# A minibinder against a HAD-IIB family hydrolase

The target is a HAD-IIB family hydrolase from Bacilli, possibly a single domain of it.

Target sequence: MKFVFDLDGTICFNGGPVSPRMMNYLKELSVDHEIIFASARPIRDLLPVIDPYFYGHTLIGGNGALISQQTKISKIASFSQSDTQTLLYLIEKYQATYLIDSEWNYAYTGTDTHPIKLGLDPLKQAQLVYVNELTSIVKVLILTAEVVH

Its site is an exposed β-strand bordered by a helix and several loops. A 92-residue minibinder pairs its sixth strand with this edge and rests its second helix alongside.

Starting binder sequence: MSEFKKIDDDDPEVYEYETDDNKFLIFIIKNDDGSYSVSINKYEDDIALLRIFVSPNGDIELTPSEGAAEILSKAPNLIKIAADVIRAIYNR

Backbone model:
């Protein structure tokens, strides 16, 4: 039987790692059942929240835009080049800051102290790059907290 | 906008959006915390193309859906449609 666990609102306390007790229960459950984790987080930010025992299991990230199976990340959906160009035009027009995710790496133009940046890539295994260096675009966050719209 | 046609006033609100070549369904949900969840779907089979989340403070999250991978080369201007929807939300 397959069990899908949503990390964003069920088993993660305050956005932190799943407790060791819960992970041990899920390991026991995994003997007879398939355990799948799902999150709005890209796979990069999902992995630190779960026990490495599950890294080879099915993981669904980026709200379904990314899937990891047997530790291999595949994109399910990404923005077209033309939609990306339209998006970047609007970002520049409105002078917005952003976090843009590819399969693993990211582009970020906010401050180093922003809560989004502080929680980004906790294992420090990805690279901050320019948006034109991303292989694909699977999630876009526009940060308007300081900008009156 | 003249391009939106509201077809359901209940929760969720539902709109048709028509371009020269394509027709879309747009679903808008106002969540209890004041955020908005939006889905832009292909009209013909109701497959999701783009999901939009607007936080109460105005941050915007855009996530392409599985249908978008098949359609993006043929379906122009999903981001333009998203911009129109977001503008409508901000004007509420």
């Amino acid at each position: 039987m397959k069990f899908v666990f949503d990390l964003d609102g069920t088993i993660c306390f305050n956005g932190g790692p799943v407790s060791p007790r819960m992970m041990n229960y899920l390991k026991e459950l995994s003997v007879d059942h398939e355990i799948i984790f799902a999150s709005a987080r890209p796979i990069r930010d999902l992995l630190p929240v779960i026990d490495p025992y599950f890294y080879g299991h099915t993981l669904i990230g980026g709200n379904g835009a990314l899937i990891s199976q047997q530790t291999k990340i595949s994109k399910i959906a990404s923005f077209s080049q033309s939609d990306t160009q339209t998006l970047l035009y609007l970002i520049e027009k409105y002078q917005a800051t952003y976090l843009i995710d590819s399969e693993w790496n990211y582009a970020y133009t906010g401050t180093d102290t922003h809560p989004i940046k502080l929680g980004l890539d906790p294992l420090k295994q990805a690279q901050l790059v320019y948006v034109n260096e991303l292989t694909s675009i699977v999630k876009v966050l526009i940060l308007t907290a300081e900008v009156v719209h | 906008m003249s391009e939106f046609k509201k077809i359901d006033d209940d929760d969720p609100e539902v709109y048709e959006y028509e371009t020269d070549d394509n027709k879309f369904l747009i679903f808008i949900i106002k969540n209890d915390d004041g955020s908005y969840s939006v889905s832009i779907n292909k009209y013909e089979d109701d497959i999701a193309l783009l999901r939009i989340f607007v936080s109460p403070n105005g941050d915007i999250e855009l996530t392409p859906s599985e249908g978008a991978a098949e359609i993006l080369s043929k379906a122009p201007n999903l981001i333009k449609i998203a911009a129109d929807v977001i503008r409508a939300i901000y004007n509420r």

All structures and binding outcomes here come from computation, and none has been measured. Each trial mutates the parent sequence, the best design so far, which changes only where stated.

## The paired strands

Trial 1 combines T63Y and P76V. Binder Thr63 only grazes the target around Gly62, Asn63 and Lys139, and binder Pro76 has no lasting contact. Computed binding goes up, and both mutations enter the parent sequence. Tyr63 lies against target Ala40, Gly62, Asn63 and Lys139, while Val76 just reaches target Asp83. The ring probably covers surface that threonine cannot, although its effect is not isolated.

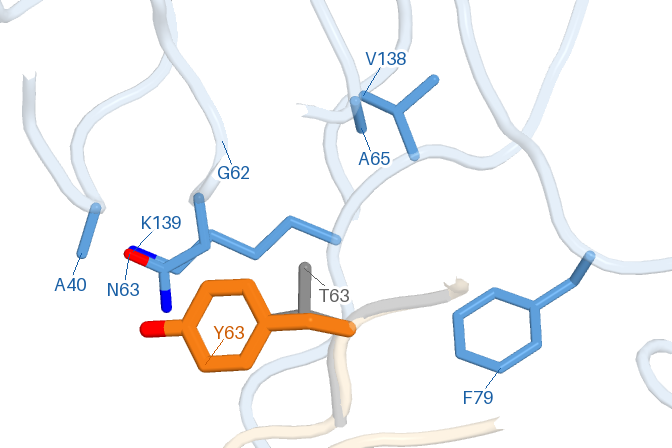
T63Y, with the old side chain gray, the new one orange, and target residues including Ala40, Asn63 and Lys139 blue. The close-ups each come from a single predicted structure, whose polar contacts are dashed; the discussion ignores those that don't recur across predictions.

Trial 2 introduces L50M, E61G and L62F. Binder Leu50 touches target Phe79, Glu61 forms a salt bridge with target Lys139, and Leu62 nestles against target Phe79, Leu87 and Val140. The variant is inferior by the score. Met50 and Phe62 keep those partners, but glycine removes the salt bridge and may loosen the strand.

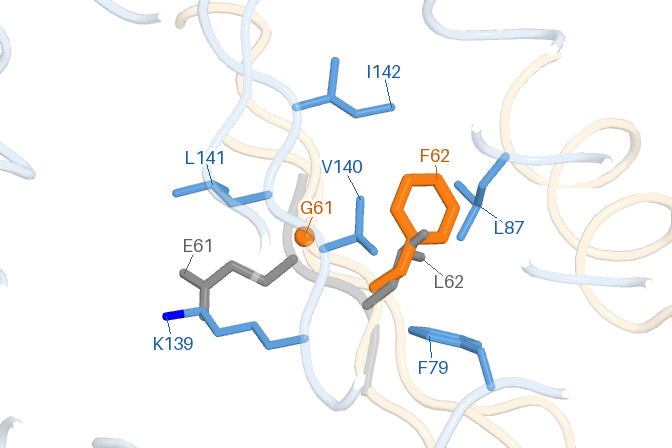
L62F and E61G near target Phe79, Lys139 and Val140.

Trial 3 tests E61I, L62M and L78F, replacing the same two strand residues and Leu78, whose backbone hydrogen-bonds to target Asp83. Computed binding goes down. Phe78 preserves that bond, but Ile61 cannot pair with the charge of target Lys139, and Met62 loses target Phe79 and Leu87. Either loss could be responsible.

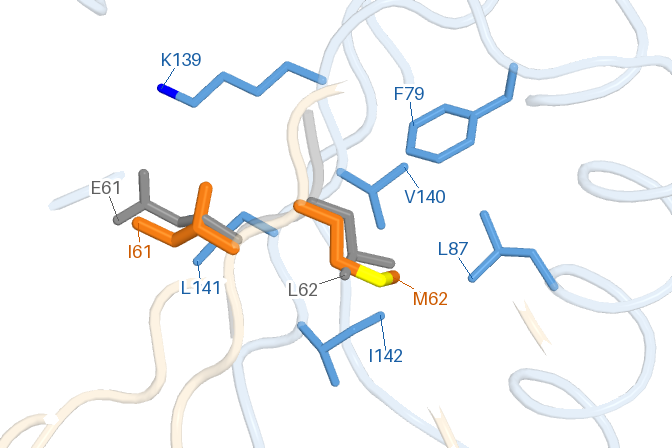
L62M and E61I beside target Phe79, Leu87 and Lys139.

Trial 4 brings together G58N, L62F and I79L. Binder Gly58 bonds through its backbone to target Thr144, while Leu62 and Ile79 share target Phe79 and Leu87. The combination is predicted to be strongly deleterious. No reliable bound arrangement emerges, so contacts cannot explain the result.

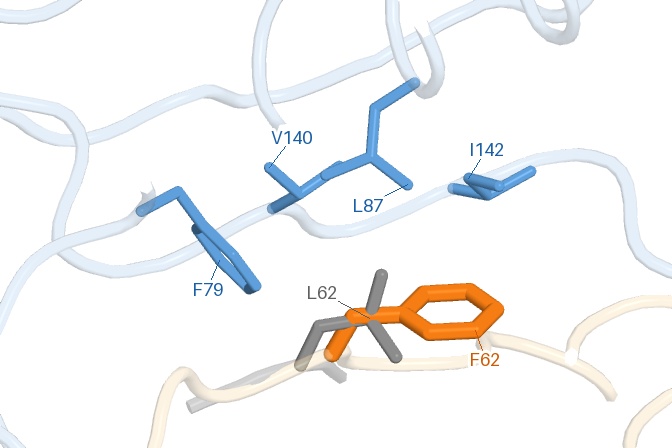
L62F with target Phe79, Leu87, Val140 and Ile142.

Trial 5 pairs L62I with P64L. Binder Leu62 lies opposite target Val140, and Pro64 fits against target Ala77, Ser78, Phe79 and Val138. Computed binding goes down sharply. Again the binder cannot be placed with confidence. Both replacements are hydrophobic, which suggests that shape matters here.

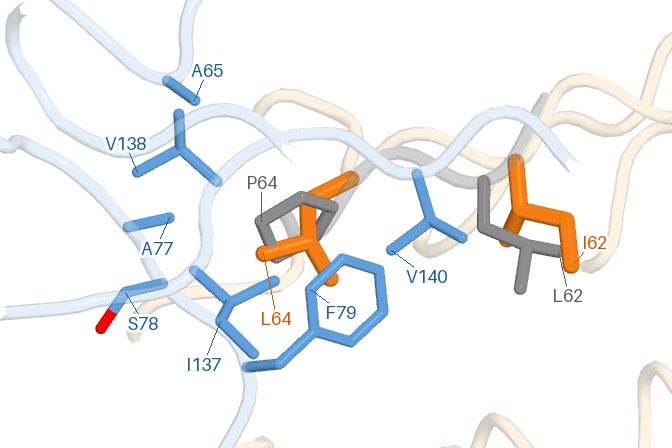
P64L and L62I near target Ala77, Phe79, Val138 and Val140.

## Around the second helix

Trial 6 makes L78N and Y90M. Binder Leu78 supplies the backbone bond to target Asp83, whereas Tyr90 merely brushes target Thr144. The result is far inferior by the score. The binder shifts, neither new residue holds a contact, and binder Asn77 lets go of target Thr86. Leucine may help seat the helix in a way that polar asparagine cannot.

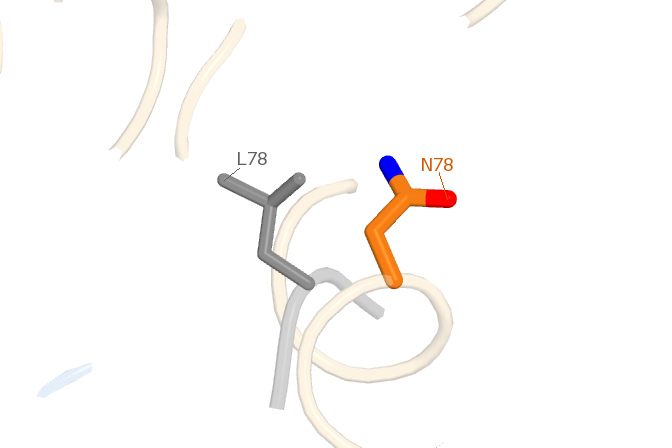
L78N, with the old binder superimposed on the new pose and no target residue near enough to draw.

Trial 7 combines R51L, I60L and I79M. Binder Arg51 and Ile60 bond to the backbone of target Asn63 and Ile142, respectively, and Ile79 sits among target Phe79, Asp83, Thr86 and Leu87. Computed binding drops steeply. In a shifted complex, Leu60 keeps its strand pairing, but Leu51 is out of contact and Met79 only skims target Leu90. Losing both a polar and a hydrophobic anchor is a plausible cause.

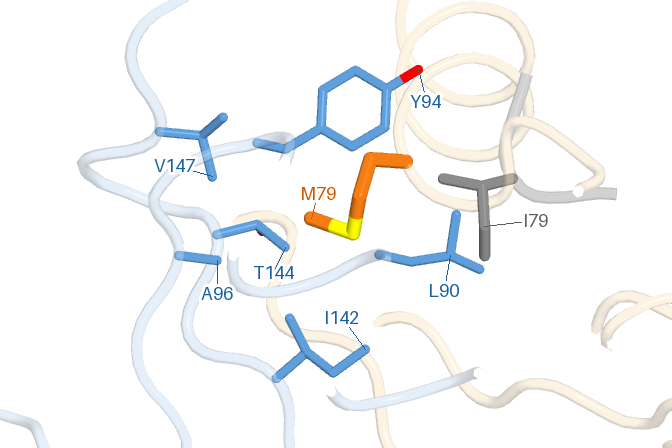
I79M near target Leu90, Tyr94 and Ile142, with the old binder superimposed on the new pose.

In trial 8, E70T changes a residue away from the interface, and I79N replaces the isoleucine facing the target helix. The pair is predicted to be deleterious. Asn79 retains target Thr86 and Leu87 but loses Phe79 and Asp83, probably because an amide suits this largely nonpolar patch poorly.

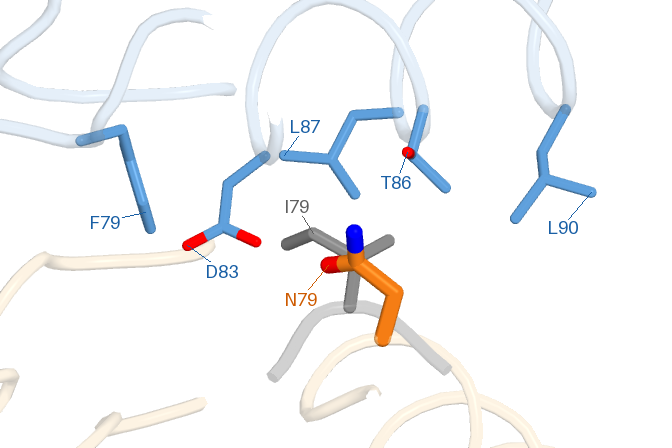
I79N among target Phe79, Asp83, Thr86 and Leu87.

## The strand ends and nearby loops

Trial 9 introduces D59M and E70R. Binder Asp59 touches target Leu143 and bonds to the backbone of target Thr144, while Glu70 has no steady partner. The variant is superior by the score and becomes the parent sequence. Met59 spans target Leu141 and Leu143, and Arg70 stays clear. Better hydrophobic coverage may outweigh the loss of that bond and of binder Glu61's salt bridge, though the charge reversal at position 70 could contribute.

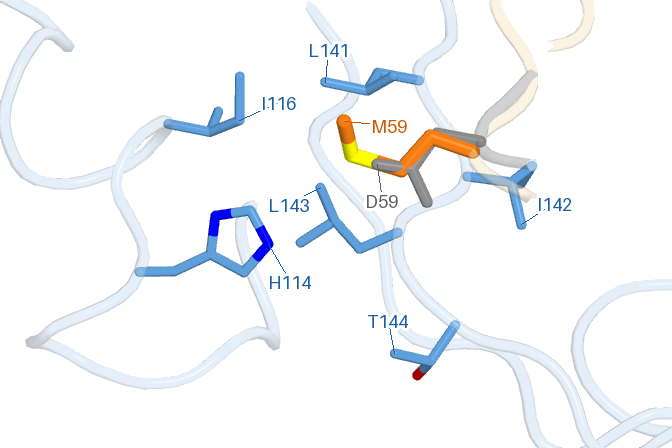
D59M beside target Leu141, Leu143 and Thr144.

Trial 10 adds D21G, in a non-contacting loop, to the reversions M59D and Y63T. Binder Met59 covers the target leucines, and Tyr63 the surface around target Asn63. Computed binding goes down. Asp59 retains only target Leu143 and Thr63 only target Asn63. The salt bridge returns, but apparently cannot make up for the reduced packing.

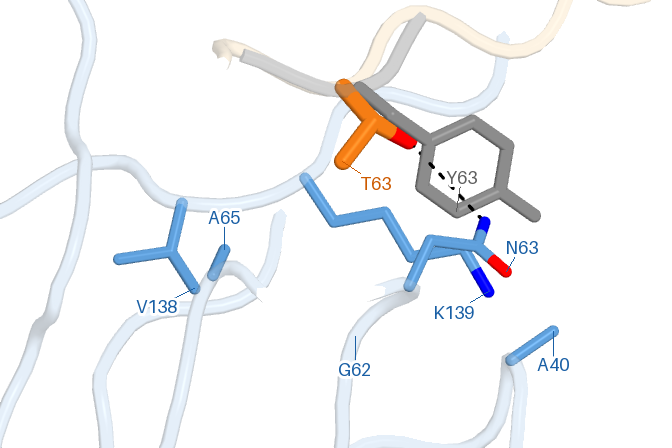
Y63T near target Ala40, Gly62, Asn63 and Lys139.

Trial 11 tests M59L and V76Y, where Met59 meets target Leu141 and Leu143 and Val76 grazes target Asp83. This design is inferior by the score. Leu59 keeps both partners, Tyr76 finds none, and binder Asn77 no longer packs against target Thr86. A disturbed loop is possible, but the contacts leave the cause uncertain.

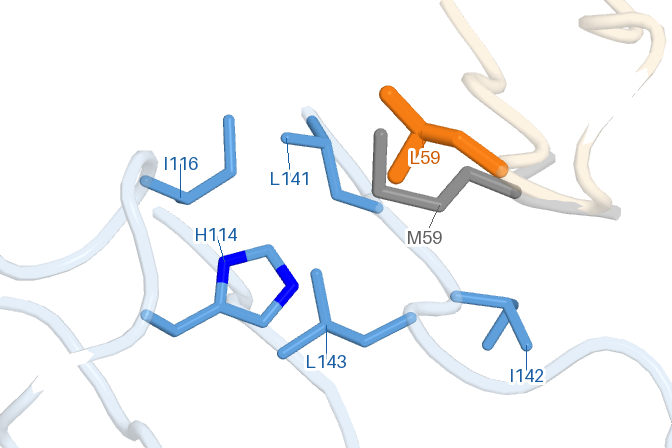
M59L beside target Ile116, Leu141 and Leu143.

Trial 12 makes Y63S and A69K. Binder Tyr63 lies over target Ala40, Gly62, Asn63 and Lys139, and Ala69 has no stable contact. The change is predicted to be neutral and is not kept. Binder Ser63 and Glu61 now hydrogen-bond to target Asn63, the salt bridge re-forms, and Lys69 brushes target Ile76. Polar bonds seem to compensate for the missing ring.

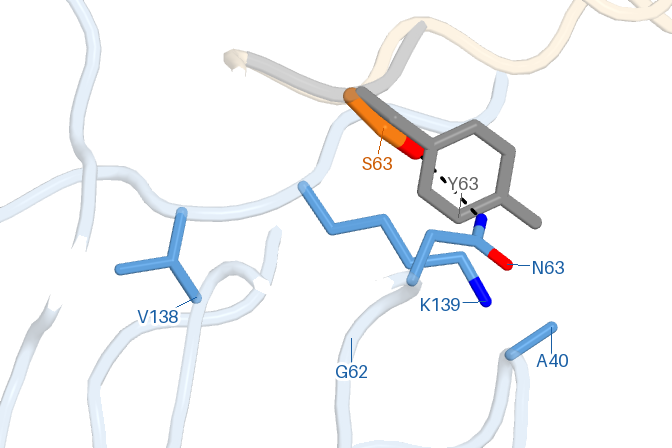
Y63S with target Gly62, Asn63 and Lys139.

Trial 13 couples M59V, opposite the target leucines, with N77Y. Binder Asn77 hydrogen-bonds to target Ser82 and Thr86. Computed binding goes down markedly. Val59 still reaches both leucines, whereas Tyr77 disengages, making the lost hydrogen bonds the likelier cause.

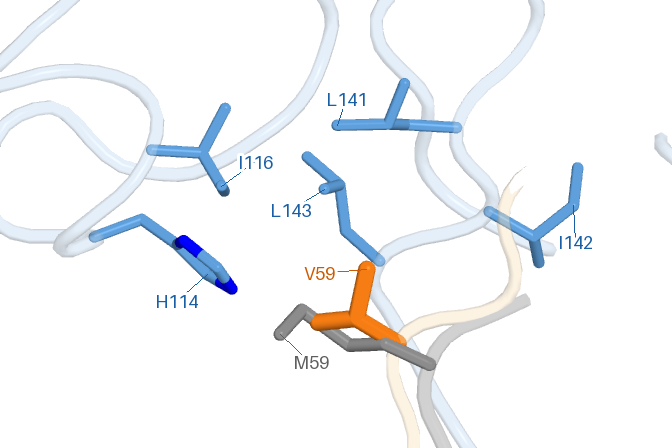
M59V near target Leu141 and Leu143.

Trial 14 combines I40V, Y63S and S65Q. Binder Ile40 is outside the interface, Tyr63 covers target Asn63 and its surroundings, and Ser65 scarcely reaches target Ala77. The set is predicted to be beneficial, and all three join the parent sequence. The polar network of trial 12 reappears, and Gln65 adds a bond to the backbone of target Asn63. Glutamine's longer reach may explain the gain, although an indirect effect of Val40 is not excluded.

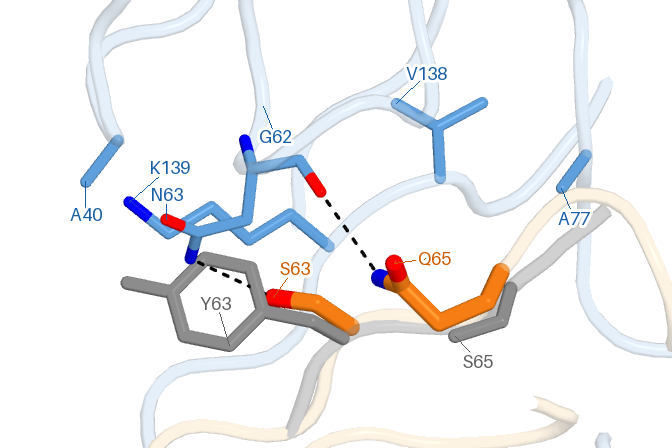
Y63S and S65Q near target Asn63, Ala77 and Lys139.

## The periphery and the central patch

Trial 15 introduces D11A, L72A and R87E at binder positions with no persistent target contact. Computed binding is essentially unchanged, and the parent sequence stays. The replacements also make no contact, which probably explains the tolerance.

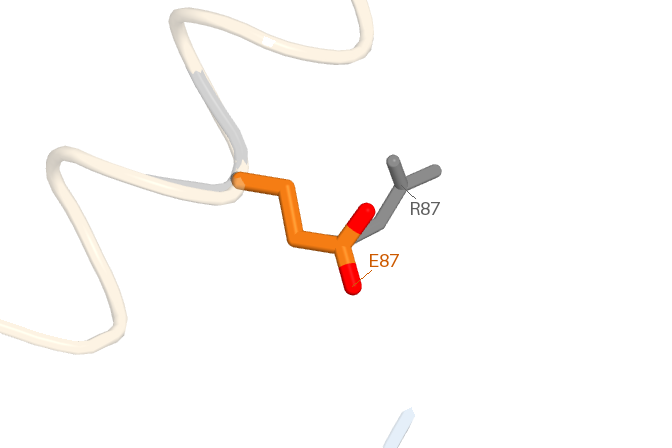
R87E, with no target residue close enough to show.

Trial 16 tests E66K and A69K. Binder Glu66 rests on target Ile76, which Ala69 lightly touches. The variant is level by the score and is set aside. Lys66 keeps the contact, and Lys69 only skims target Lys75, Ile76 and Ala77, so charge appears to matter little at this rim.

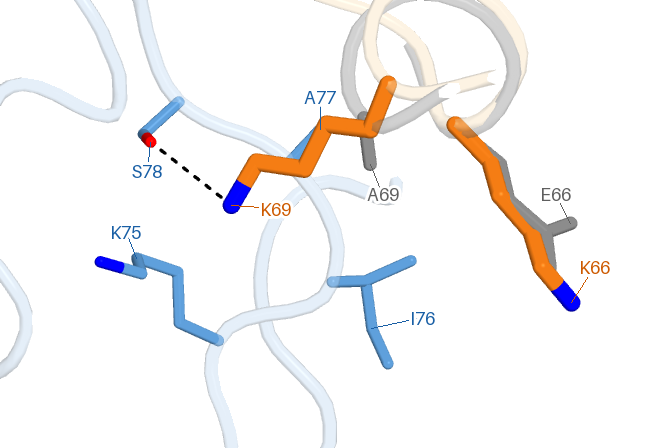
A69K and E66K beside target Lys75, Ile76 and Ala77.

Trial 17 pairs E66F, again facing target Ile76, with I79Y, where isoleucine bridges target Phe79 and the adjoining helix. The prediction is strongly deleterious. Phe66 holds its contact, but Tyr79 trades target Phe79 for Leu90, and binder Asn77 loses its bonds to target Ser82. Tyrosine is probably too bulky for the space.

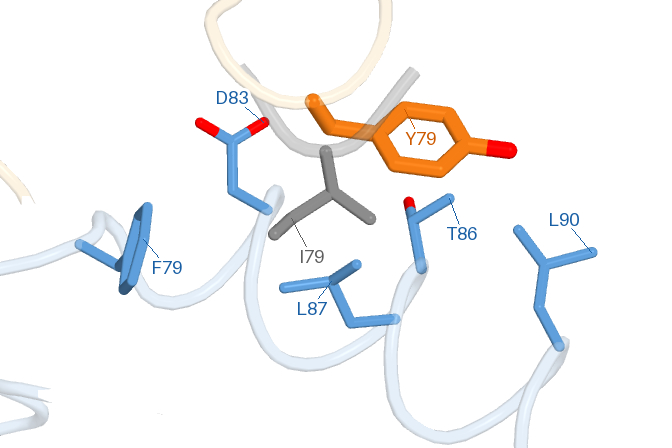
I79Y among target Phe79, Thr86, Leu87 and Leu90.

Trial 18 combines L62F and P64L. Binder Leu62 touches target Phe79 and Val140, and Pro64 touches target Ala77, Ser78, Phe79 and Val138. The design is far inferior by the score. Phe62 loses target Phe79, Leu64 loses target Val138, and binder Glu61 and Ser63 no longer bond to target Asn63. The larger side chains may push the strand out of its close fit.

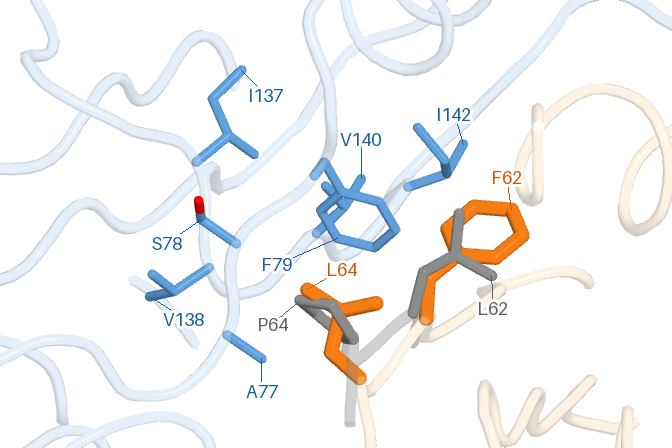
P64L and L62F near target Phe79, Val138 and Val140.

## The interface as a whole

The best design comes from trial 14 and carries I40V, D59M, T63S, S65Q, E70R and P76V. It is far superior to the start by the score, and its interface is predicted with confidence.

Final binder sequence: MSEFKKIDDDDPEVYEYETDDNKFLIFIIKNDDGSYSVSVNKYEDDIALLRIFVSPNGMIELSPQEGAARILSKAVNLIKIAADVIRAIYNR

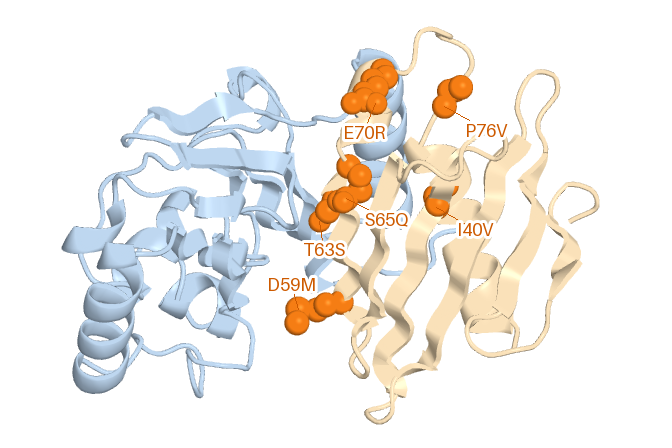
The final complex, with the target pale blue, the binder pale orange, and side chains that differ from the start as orange spheres.

The predictions favor a binder strand whose residues 60 and 62 pair through their backbones with target Ile142 and Val140. Around target Phe79, they favor the closely fitting hydrophobic side chains of binder Leu50, Leu62, Pro64 and Ile79, with Met59 farther along against target Leu143.

Polar contacts flank this core. Binder Glu61 pairs with target Lys139, Ser63 and Gln65 bond to target Asn63, Asn77 bonds to target Ser82 and Thr86, and the Leu78 backbone holds target Asp83. Binder position 63 also accepts tyrosine, and positions 66 and 69 tolerate lysine.

Because the mutations come in groups, individual preferences remain inferences. With that caution, the predictions argue against reshaping binder Leu62 or Pro64, removing the charge of Glu61, replacing Asn77 or Leu78, and putting a polar or bulky residue at position 79.